The target is a DUF302 domain-containing protein from Betaproteobacteria.

Target sequence: MILASSISFAAKPLPSIDSSKAIYVVPVEPNVSYDDVITSLKVISEGLNFVNPANFPIGEHMKLRGQAPEGVLEVRSFCNLGLGAEIMLDHPEFVVFAPCRIGIYEQKGQLYLAIDRPTYDLKSIKNPTPRAQKAAQALENTLIQIIDKARKGDI

Starting minibinder sequence: SIQEARRELALRMIARANGGSLSPELRRKAEAFLSRLERATARMSKQEAYEVQHREITAFRDEHRSRNQ

The two are predicted to dock like this:
């Protein structure tokens, strides 16, 4: 069966989550371009009811100041409004972490995708409600799915 | 449009699994497949359409993957 051999050997597994860290990073696969990543993020976020209210071309601003980064450096914001509301109706101070951010950066020729983990951010909230805990986990799971597909240039 | 972006990305997914390009025959097959899939999912919600399209496009890519060429 062609599927088994393709799955086993085509892609590296996701790194494990270190629960002590807010930032989770995955490498983009070598045959996947920046344009593939950006298109993948756009397609997947639309399909999962995320909105993309802002993009921050941080690297371009650094370049204009004479401090150009090694390569790509930007943040794309994403909001799942339903999941976000389940946290923020109970804990409005969580808004400082919204919208969720996907960082895209390049280092030594390698492109990376990074997220700020909602479940880690929730540790800043005293006595989070059960629905906020479930929503933060669902949001984090979805963000990880998004970057796992985008690093492969997938739909 | 998002539909155009999805179609273009799907073709690139298949191309990456085939050494970076599509033969004319595989391109014709892929485009016909994508057209049928778009029609089959046209009346679904966005999320349902995405889930079906993701599954079917991934399966098509894997079925037509070249042998390390």
């Amino acid at each position: 069966m062609i599927l088994a051999s393709s799955i086993s050997f085509a892609a590296k597994p996701l790194p494990s989550i270190d629960s002590s860290k807010a930032i989770y990073v995955v490498p983009v696969e070598p045959n996947v371009s920046y344009d593939d990543v950006i298109t993948s993020l756009k397609v997947i976020s639309e399909g999962l009811n995320f909105v993309n209210p802002a993009n921050f071309p941080i690297g371009e601003h650094m370049k204009l100041r004479g401090q150009a980064p090694e390569g790509v450096l930007e943040v794309r914001s994403f909001c799942n409004l339903g999941l976000g509301a389940e946290i923020m109706l109970d804990h409005p101070e969580f808004v400082v972490f919204a919208p969720c951010r996907i960082g895209i950066y390049e280092q030594k020729g390698q492109l990376y995708l990074a997220i700020d983990r909602p479940t880690y951010d929730l540790k800043s909230i005293k006595n989070p409600t059960p629905r906020a805990q479930k929503a933060a986990q669902a949001l984090e799971n979805t963000l990880i799915q998004i970057i796992d597909k985008a690093r492969k240039g997938d739909i | 449009s998002i539909q155009e972006a999805r179609r273009e990305l799907a073709l690139r997914m298949i191309a990456r699994a085939n050494g970076g390009s599509l033969s004319p025959e595989l391109r014709r097959k892929a485009e016909a497949f994508l057209s049928r899939l778009e029609r089959a999912t046209a009346r679904m919600s966005k999320q349902e359409a995405y889930e079906v399209q993701h599954r079917e496009i991934t399966a098509f890519r894997d079925e037509h993957r070249s042998r390390n060429q």

All structures and binding effects here are computed predictions, with no experimental measurement behind them.

## Round 1: I2M and L9S

The starting design is the first template. In its helix 1, Ile2 rests against target Lys42, Val43 and Glu46, and Leu9 against target Thr39, Ser40 and Ile155. Together, the mutations are predicted to diminish binding and are dropped. Met2 keeps target Val43 and Glu46 but loses Lys42, while Ser9 only grazes the surface. Serine is probably too small and polar to replace leucine, though either mutation could be responsible.

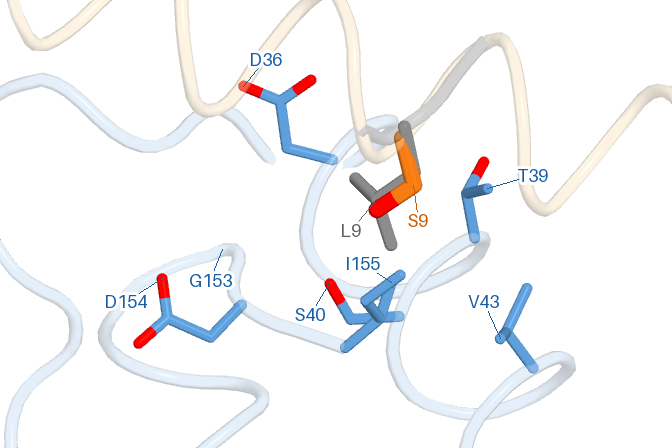
L9S, with the old side chain in gray, the new one in orange, and target residues including Thr39, Ser40 and Ile155 in blue. Each close-up shows one of several predicted models, with close polar atoms joined by dashes; a bond that most other predictions lack is treated as absent in the text.

## Round 2: Q47Y

Gln47, in binder helix 3, only brushes target Gly47 and Asn49. Tyrosine is predicted to be tolerated, with no clear gain, so the template stays. The ring lies against target Leu48, but this added contact seems to be worth little.

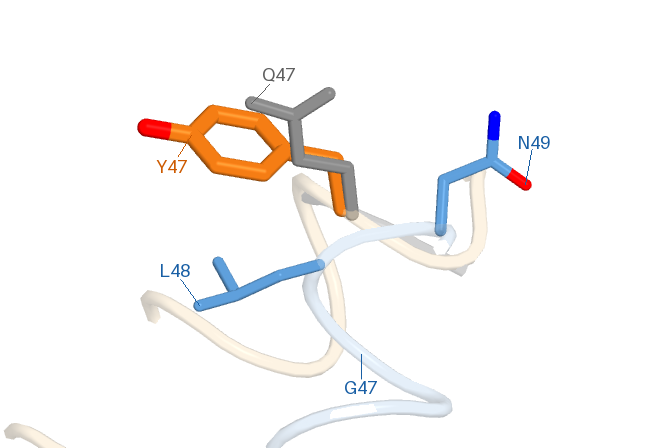
Q47Y beside target Gly47, Leu48 and Asn49.

## Round 3: R16Q

Arg16, in binder helix 1, forms a salt bridge with target Asp36, contacts Asn31 and Gly153, and hydrogen-bonds to the Gly153 backbone. The mutation is expected to reduce affinity sharply, and arginine stays. Gln16 cannot be placed reliably in the model. Being shorter and neutral, it probably cannot link the target's carboxylate and backbone as arginine does.

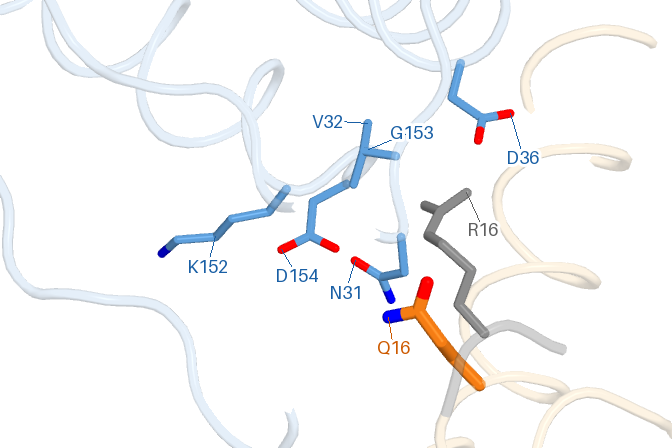
R16Q with target Asn31, Asp36 and Gly153.

## Round 4: Y50N and D62R

In binder helix 3, Tyr50 lies across target Ile44, Gly47, Leu48 and Ile155, with hydrogen bonds to Lys149 and the Ile155 backbone. Binder Asp62, in the same helix, has no lasting target contact. The pair is predicted to be damaging and is set aside.

Asn50 reaches only target Gly47, Arg62 finds no partner, and binder Ile57 loses target Ile155. Removing a ring from a hydrophobic patch is a plausible cost, but D62R may contribute.

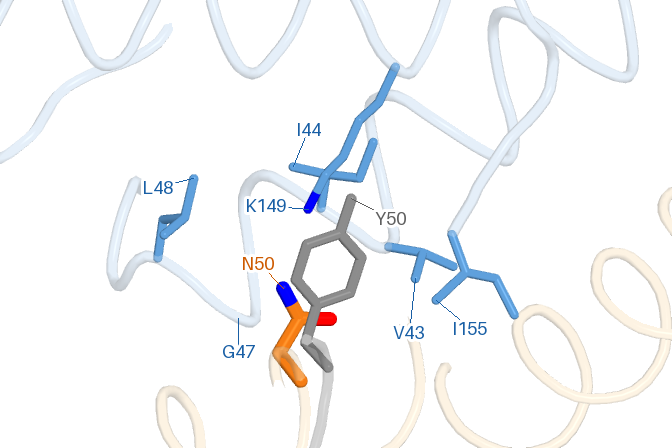
Y50N among target Ile44, Gly47, Leu48, Lys149 and Ile155.

## Round 5: I2Y and Q3E

At the start of binder helix 1, Ile2 contacts target Lys42, Val43 and Glu46, while Gln3 has no regular partner. These mutations are predicted to boost binding, and both enter the template.

Tyr2 lies against target Val43 and Glu46 and hydrogen-bonds to the Val43 backbone. Binder Ala5 now meets target Lys42, and binder Leu9 reaches target Val43. Glu3 stays off the interface, so tyrosine's mix of packing and hydrogen bonding is the likelier explanation, although the two effects are not separated.

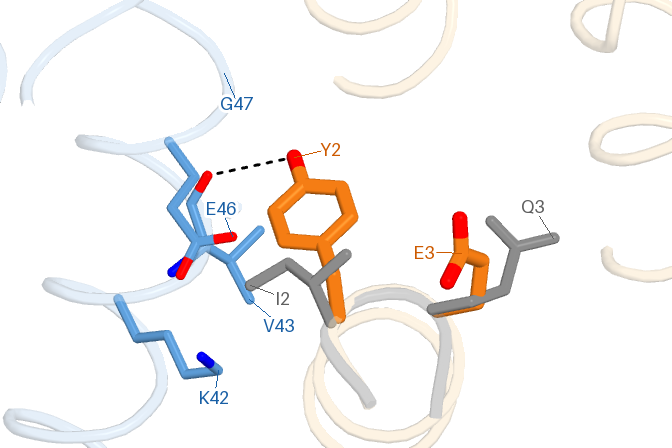
I2Y and Q3E with target Lys42, Val43, Glu46 and Gly47.

## Round 6: Q53F

Gln53, in binder helix 3, makes no persistent target contact. Phenylalanine is expected to enhance affinity and is carried forward.

Phe53 only skims target Ile155. Nearby, binder Gln47 gains contact with target Asn49 and a hydrogen bond to the Glu46 backbone. Binder Tyr50 gains target Val43 but loses its bond to the Ile155 backbone. The benefit may be indirect, arising from how helix 3 settles on the target.

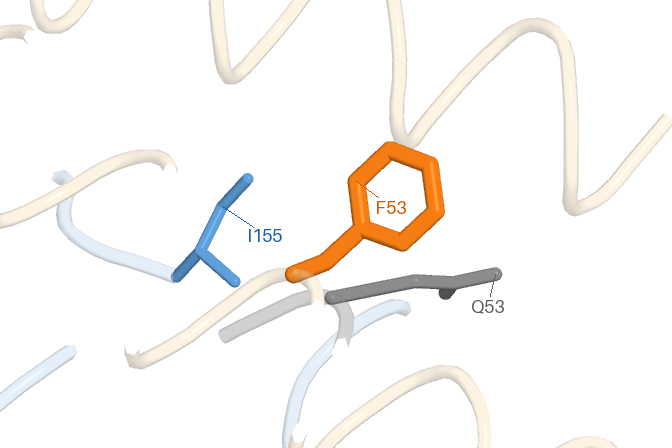
Q53F near target Ile155.

## Round 7: D62Q

Asp62, late in binder helix 3, has no steady partner on the target. Replacing it is predicted to diminish binding, so the template keeps aspartate. Gln62 has no partner either, and binder Ile57 loses target Ile155, as in round 4. Direct contacts do not explain the result; the aspartate may support the binder's own structure.

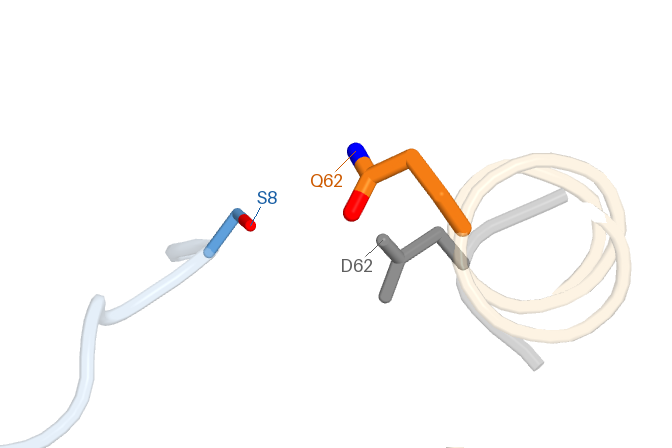
D62Q shown with target Ser8.

## Round 8: E51Q and D62P

Neither Glu51 nor Asp62, both in binder helix 3, consistently touches the target. This combination is predicted to be severely damaging and is discarded. Gln51 brushes target Leu48, and Pro62 remains out of contact. Binder Tyr50 loses its hydrogen bond to target Lys149, and binder Ile57 again loses target Ile155. Proline lacks the backbone NH that a helix uses and may distort helix 3, though E51Q could share the cost.

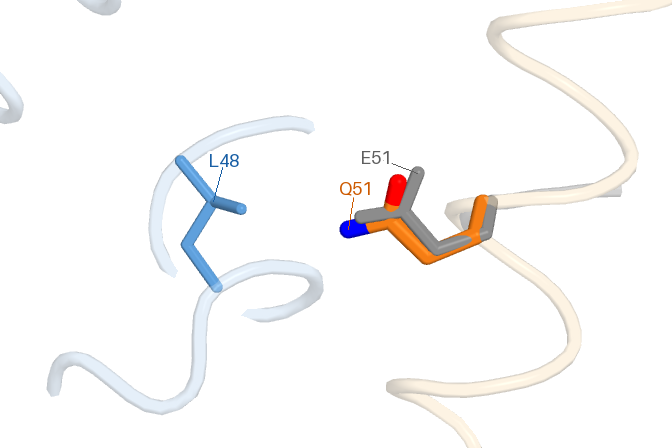
E51Q next to target Leu48.

## Round 9: R12K

Arg12, in binder helix 1, makes a salt bridge with target Asp36 and a hydrogen bond to Thr39. Lysine is expected to leave affinity about the same, and the template is unchanged. Lys12 keeps the salt bridge without the hydrogen bond, which suggests that positive charge is the main requirement here.

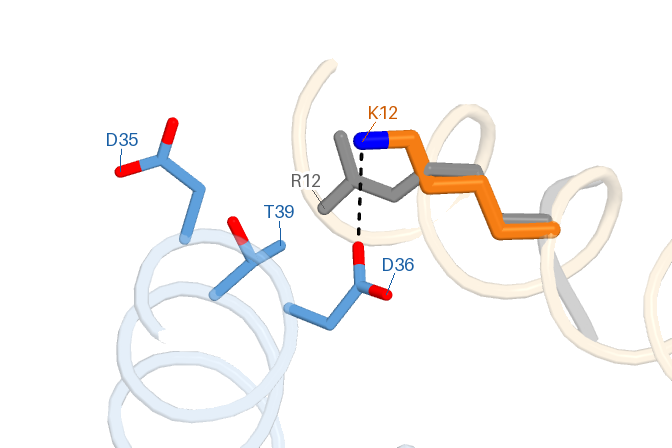
R12K with target Asp35, Asp36 and Thr39.

## Round 10: R6Y and A10S

In binder helix 1, Arg6 leans on target Val43 and Ala10 lightly touches target Ile155. The pair is predicted to diminish binding greatly and is not kept. Tyr6 contacts target Ile155 instead of Val43, while Ser10 remains marginal. A bulky ring may crowd the interface, and serine favors helices less than alanine does, but the contacts alone do not account for so large a drop.

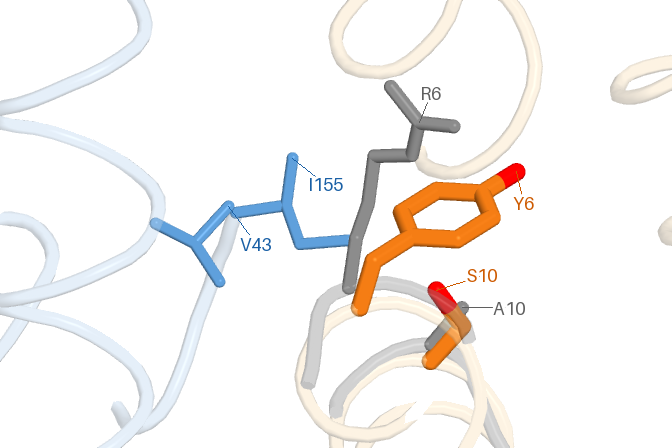
R6Y and A10S with target Val43 and Ile155.

## Round 11: Y2L

Binder Tyr2 sits against target Val43 and Glu46 and hydrogen-bonds to the Val43 backbone. Leucine is expected to reduce affinity, so tyrosine remains.

Leu2 touches the same residues, but its side chain cannot hydrogen-bond. Binder Lys46, Gln47 and Tyr50 also lose interactions with target Glu46 or Val43. This single mutation supports a role for Tyr2 itself, probably through both ring and hydroxyl.

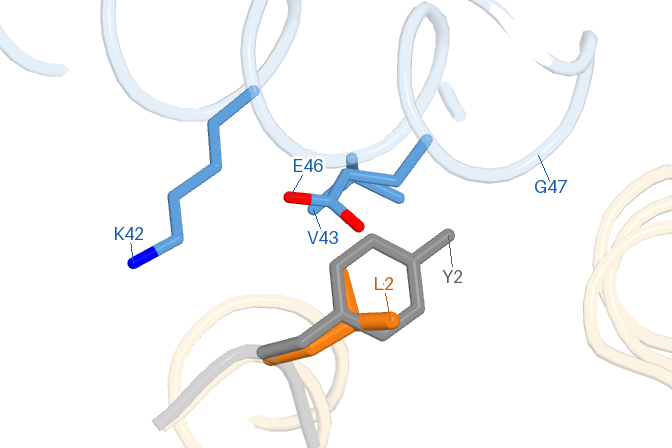
Y2L beside target Lys42, Val43, Glu46 and Gly47.

## Round 12: A5E and K46P

Ala5, in binder helix 1, touches target Lys42. Lys46, in binder helix 3, lies against target Glu46 and forms a salt bridge with it. Changing both is predicted to be damaging, and the template stands.

Glu5 gains a salt bridge to target Lys42, while Pro46 still touches target Glu46 but has no charge to pair with it. Binder Arg12 loses its bond to target Thr39, and binder Tyr50 loses target Val43. These losses may outweigh the new ion pair.

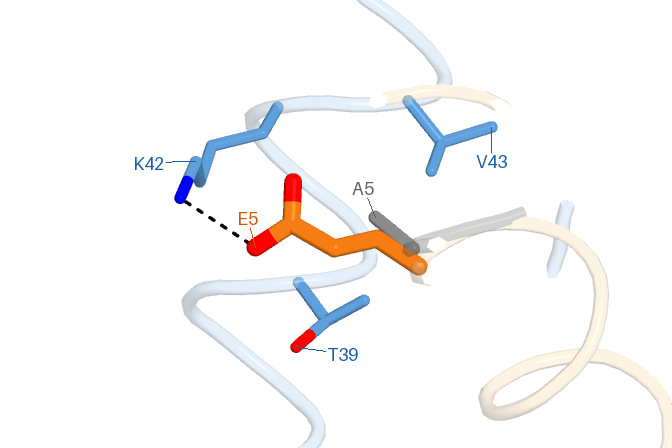
A5E with target Thr39, Lys42 and Val43.

## Round 13: A5E and L9R

Binder Ala5 contacts target Lys42, and binder Leu9 nestles among target Thr39, Ser40, Val43 and Ile155. The mutations are expected to reduce affinity substantially, and neither is retained.

Glu5 and Arg9 form salt bridges with target Lys42 and Asp36, respectively. Among other gains and losses, position 9 gives up target Val43, binder Met13 loses target Ile155, and binder Arg12 loses its bond to target Thr39. A long charged side chain probably suits leucine's site poorly, although A5E is never tested alone.

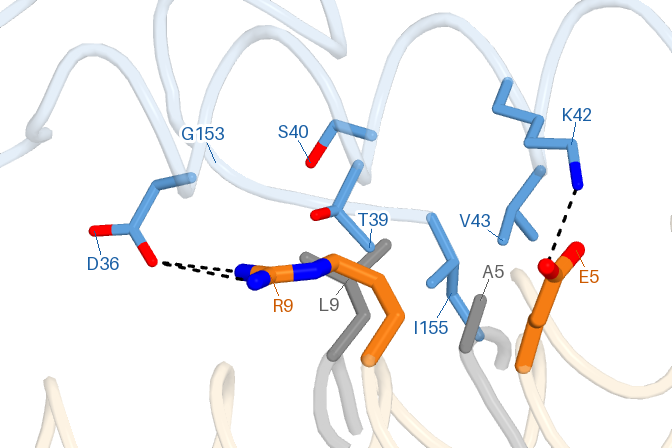
L9R and A5E with target Asp36, Thr39, Ser40, Lys42 and Ile155.

## Round 14: R6V and H54V

Arg6, in binder helix 1, contacts target Val43, and His54, in binder helix 3, hydrogen-bonds to the backbone of target Ile155. The two valines are predicted to be advantageous and join the template.

Val6 keeps target Val43, and Val54 rests against target Ile155. Binder Tyr2 gains a hydrogen bond to the target Gly47 backbone, and binder Glu8 meets target Thr39. Binder Arg12 loses its bond to that threonine, and binder Ile57 loses target Ile155. Compact nonpolar side chains may fit this hydrophobic surface better, but neither valine can be credited individually.

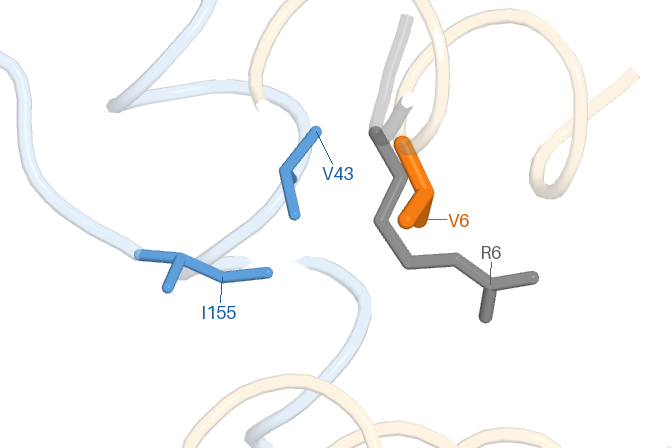
R6V with target Val43 and Ile155.

## Round 15: K46H

Binder Lys46 lies along target Glu46 and pairs with its charge. Histidine is predicted to be tolerated, with binding essentially unchanged, and the template keeps lysine. His46 makes only glancing contact with target Glu46 and Gly47. The salt bridge therefore seems dispensable, perhaps because water competes for both charges.

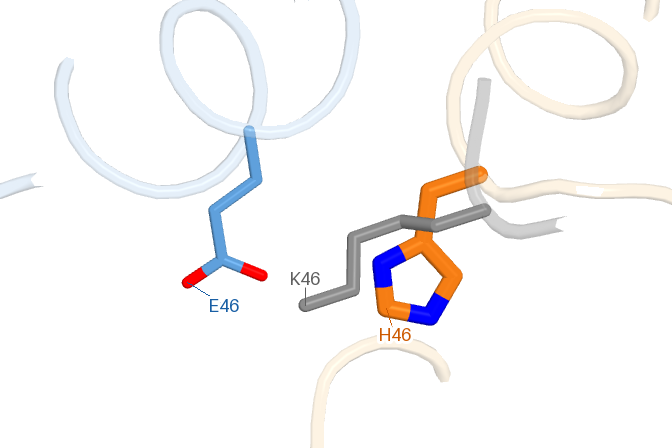
K46H beside target Glu46.

## Round 16: R16M and Y50W

Binder Arg16 contacts target Asn31, Val32 and Gly153, with a salt bridge to Asp36 and a hydrogen bond to the Gly153 backbone. Binder Tyr50 covers target Val43, Ile44, Gly47, Leu48 and Ile155. The double mutation is predicted to diminish binding and is dropped.

Met16 retains only contact with target Gly153. Trp50 covers tyrosine's patch and adds target Lys149, while binder Tyr2 loses its bond to target Gly47. Given round 3, losing arginine's polar interactions is the likely cost; tryptophan's own effect is unresolved.

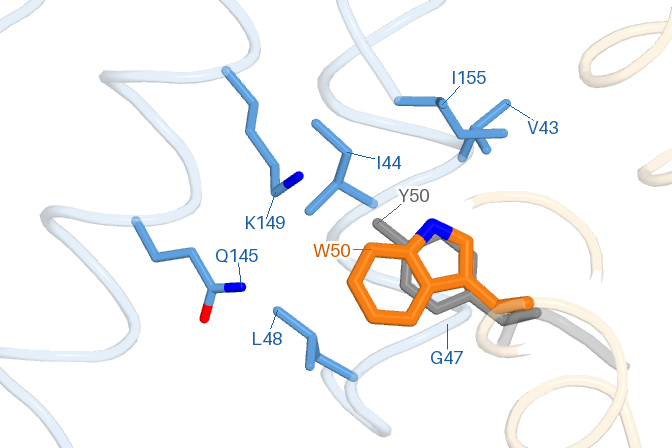
Y50W among target Val43, Ile44, Gly47, Leu48, Lys149 and Ile155.

## Final design

The best design is the template from round 14, carrying I2Y, Q3E, R6V, Q53F and H54V. It is predicted to bind far better than the start, and its interface is modelled with confidence.

Final sequence: SYEEAVRELALRMIARANGGSLSPELRRKAEAFLSRLERATARMSKQEAYEVFVREITAFRDEHRSRNQ

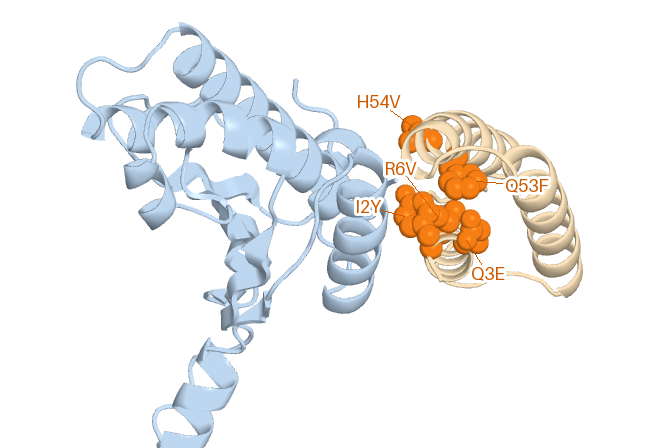
The whole final complex, with the target in pale blue, the binder in pale orange, and side chains that differ from the start as orange spheres.

## What the target wants from a binder

The predictions favor nonpolar coverage of target Val43, Ile44, Leu48 and Ile155 by binder helices 1 and 3. Binder Leu9 and Met13, a ring at position 50, and compact valines at 6 and 54 supply it. Tyrosine is favored at binder position 2, where it also bonds to the target backbone, and phenylalanine at 53, despite little direct contact.

They also favor positive charge facing the target's aspartates. Binder Arg16, linking target Asp36 to the Gly153 backbone, has the strongest support, while position 12 accepts arginine or lysine. Binder Arg61 pairs with target Asp154 but, like binder Met13, is never varied. Binder positions 46 and 47 appear more permissive.

The predictions disfavor neutral replacements for binder Arg16 and the loss of binder Asp62, even though it lies off the interface. On evidence from paired mutations only, they also argue against serine or arginine at binder position 9, a small polar residue at 50, a bulky ring at 6, and proline in helix 3. Extra salt bridges do not ensure better predicted binding when existing packing is lost.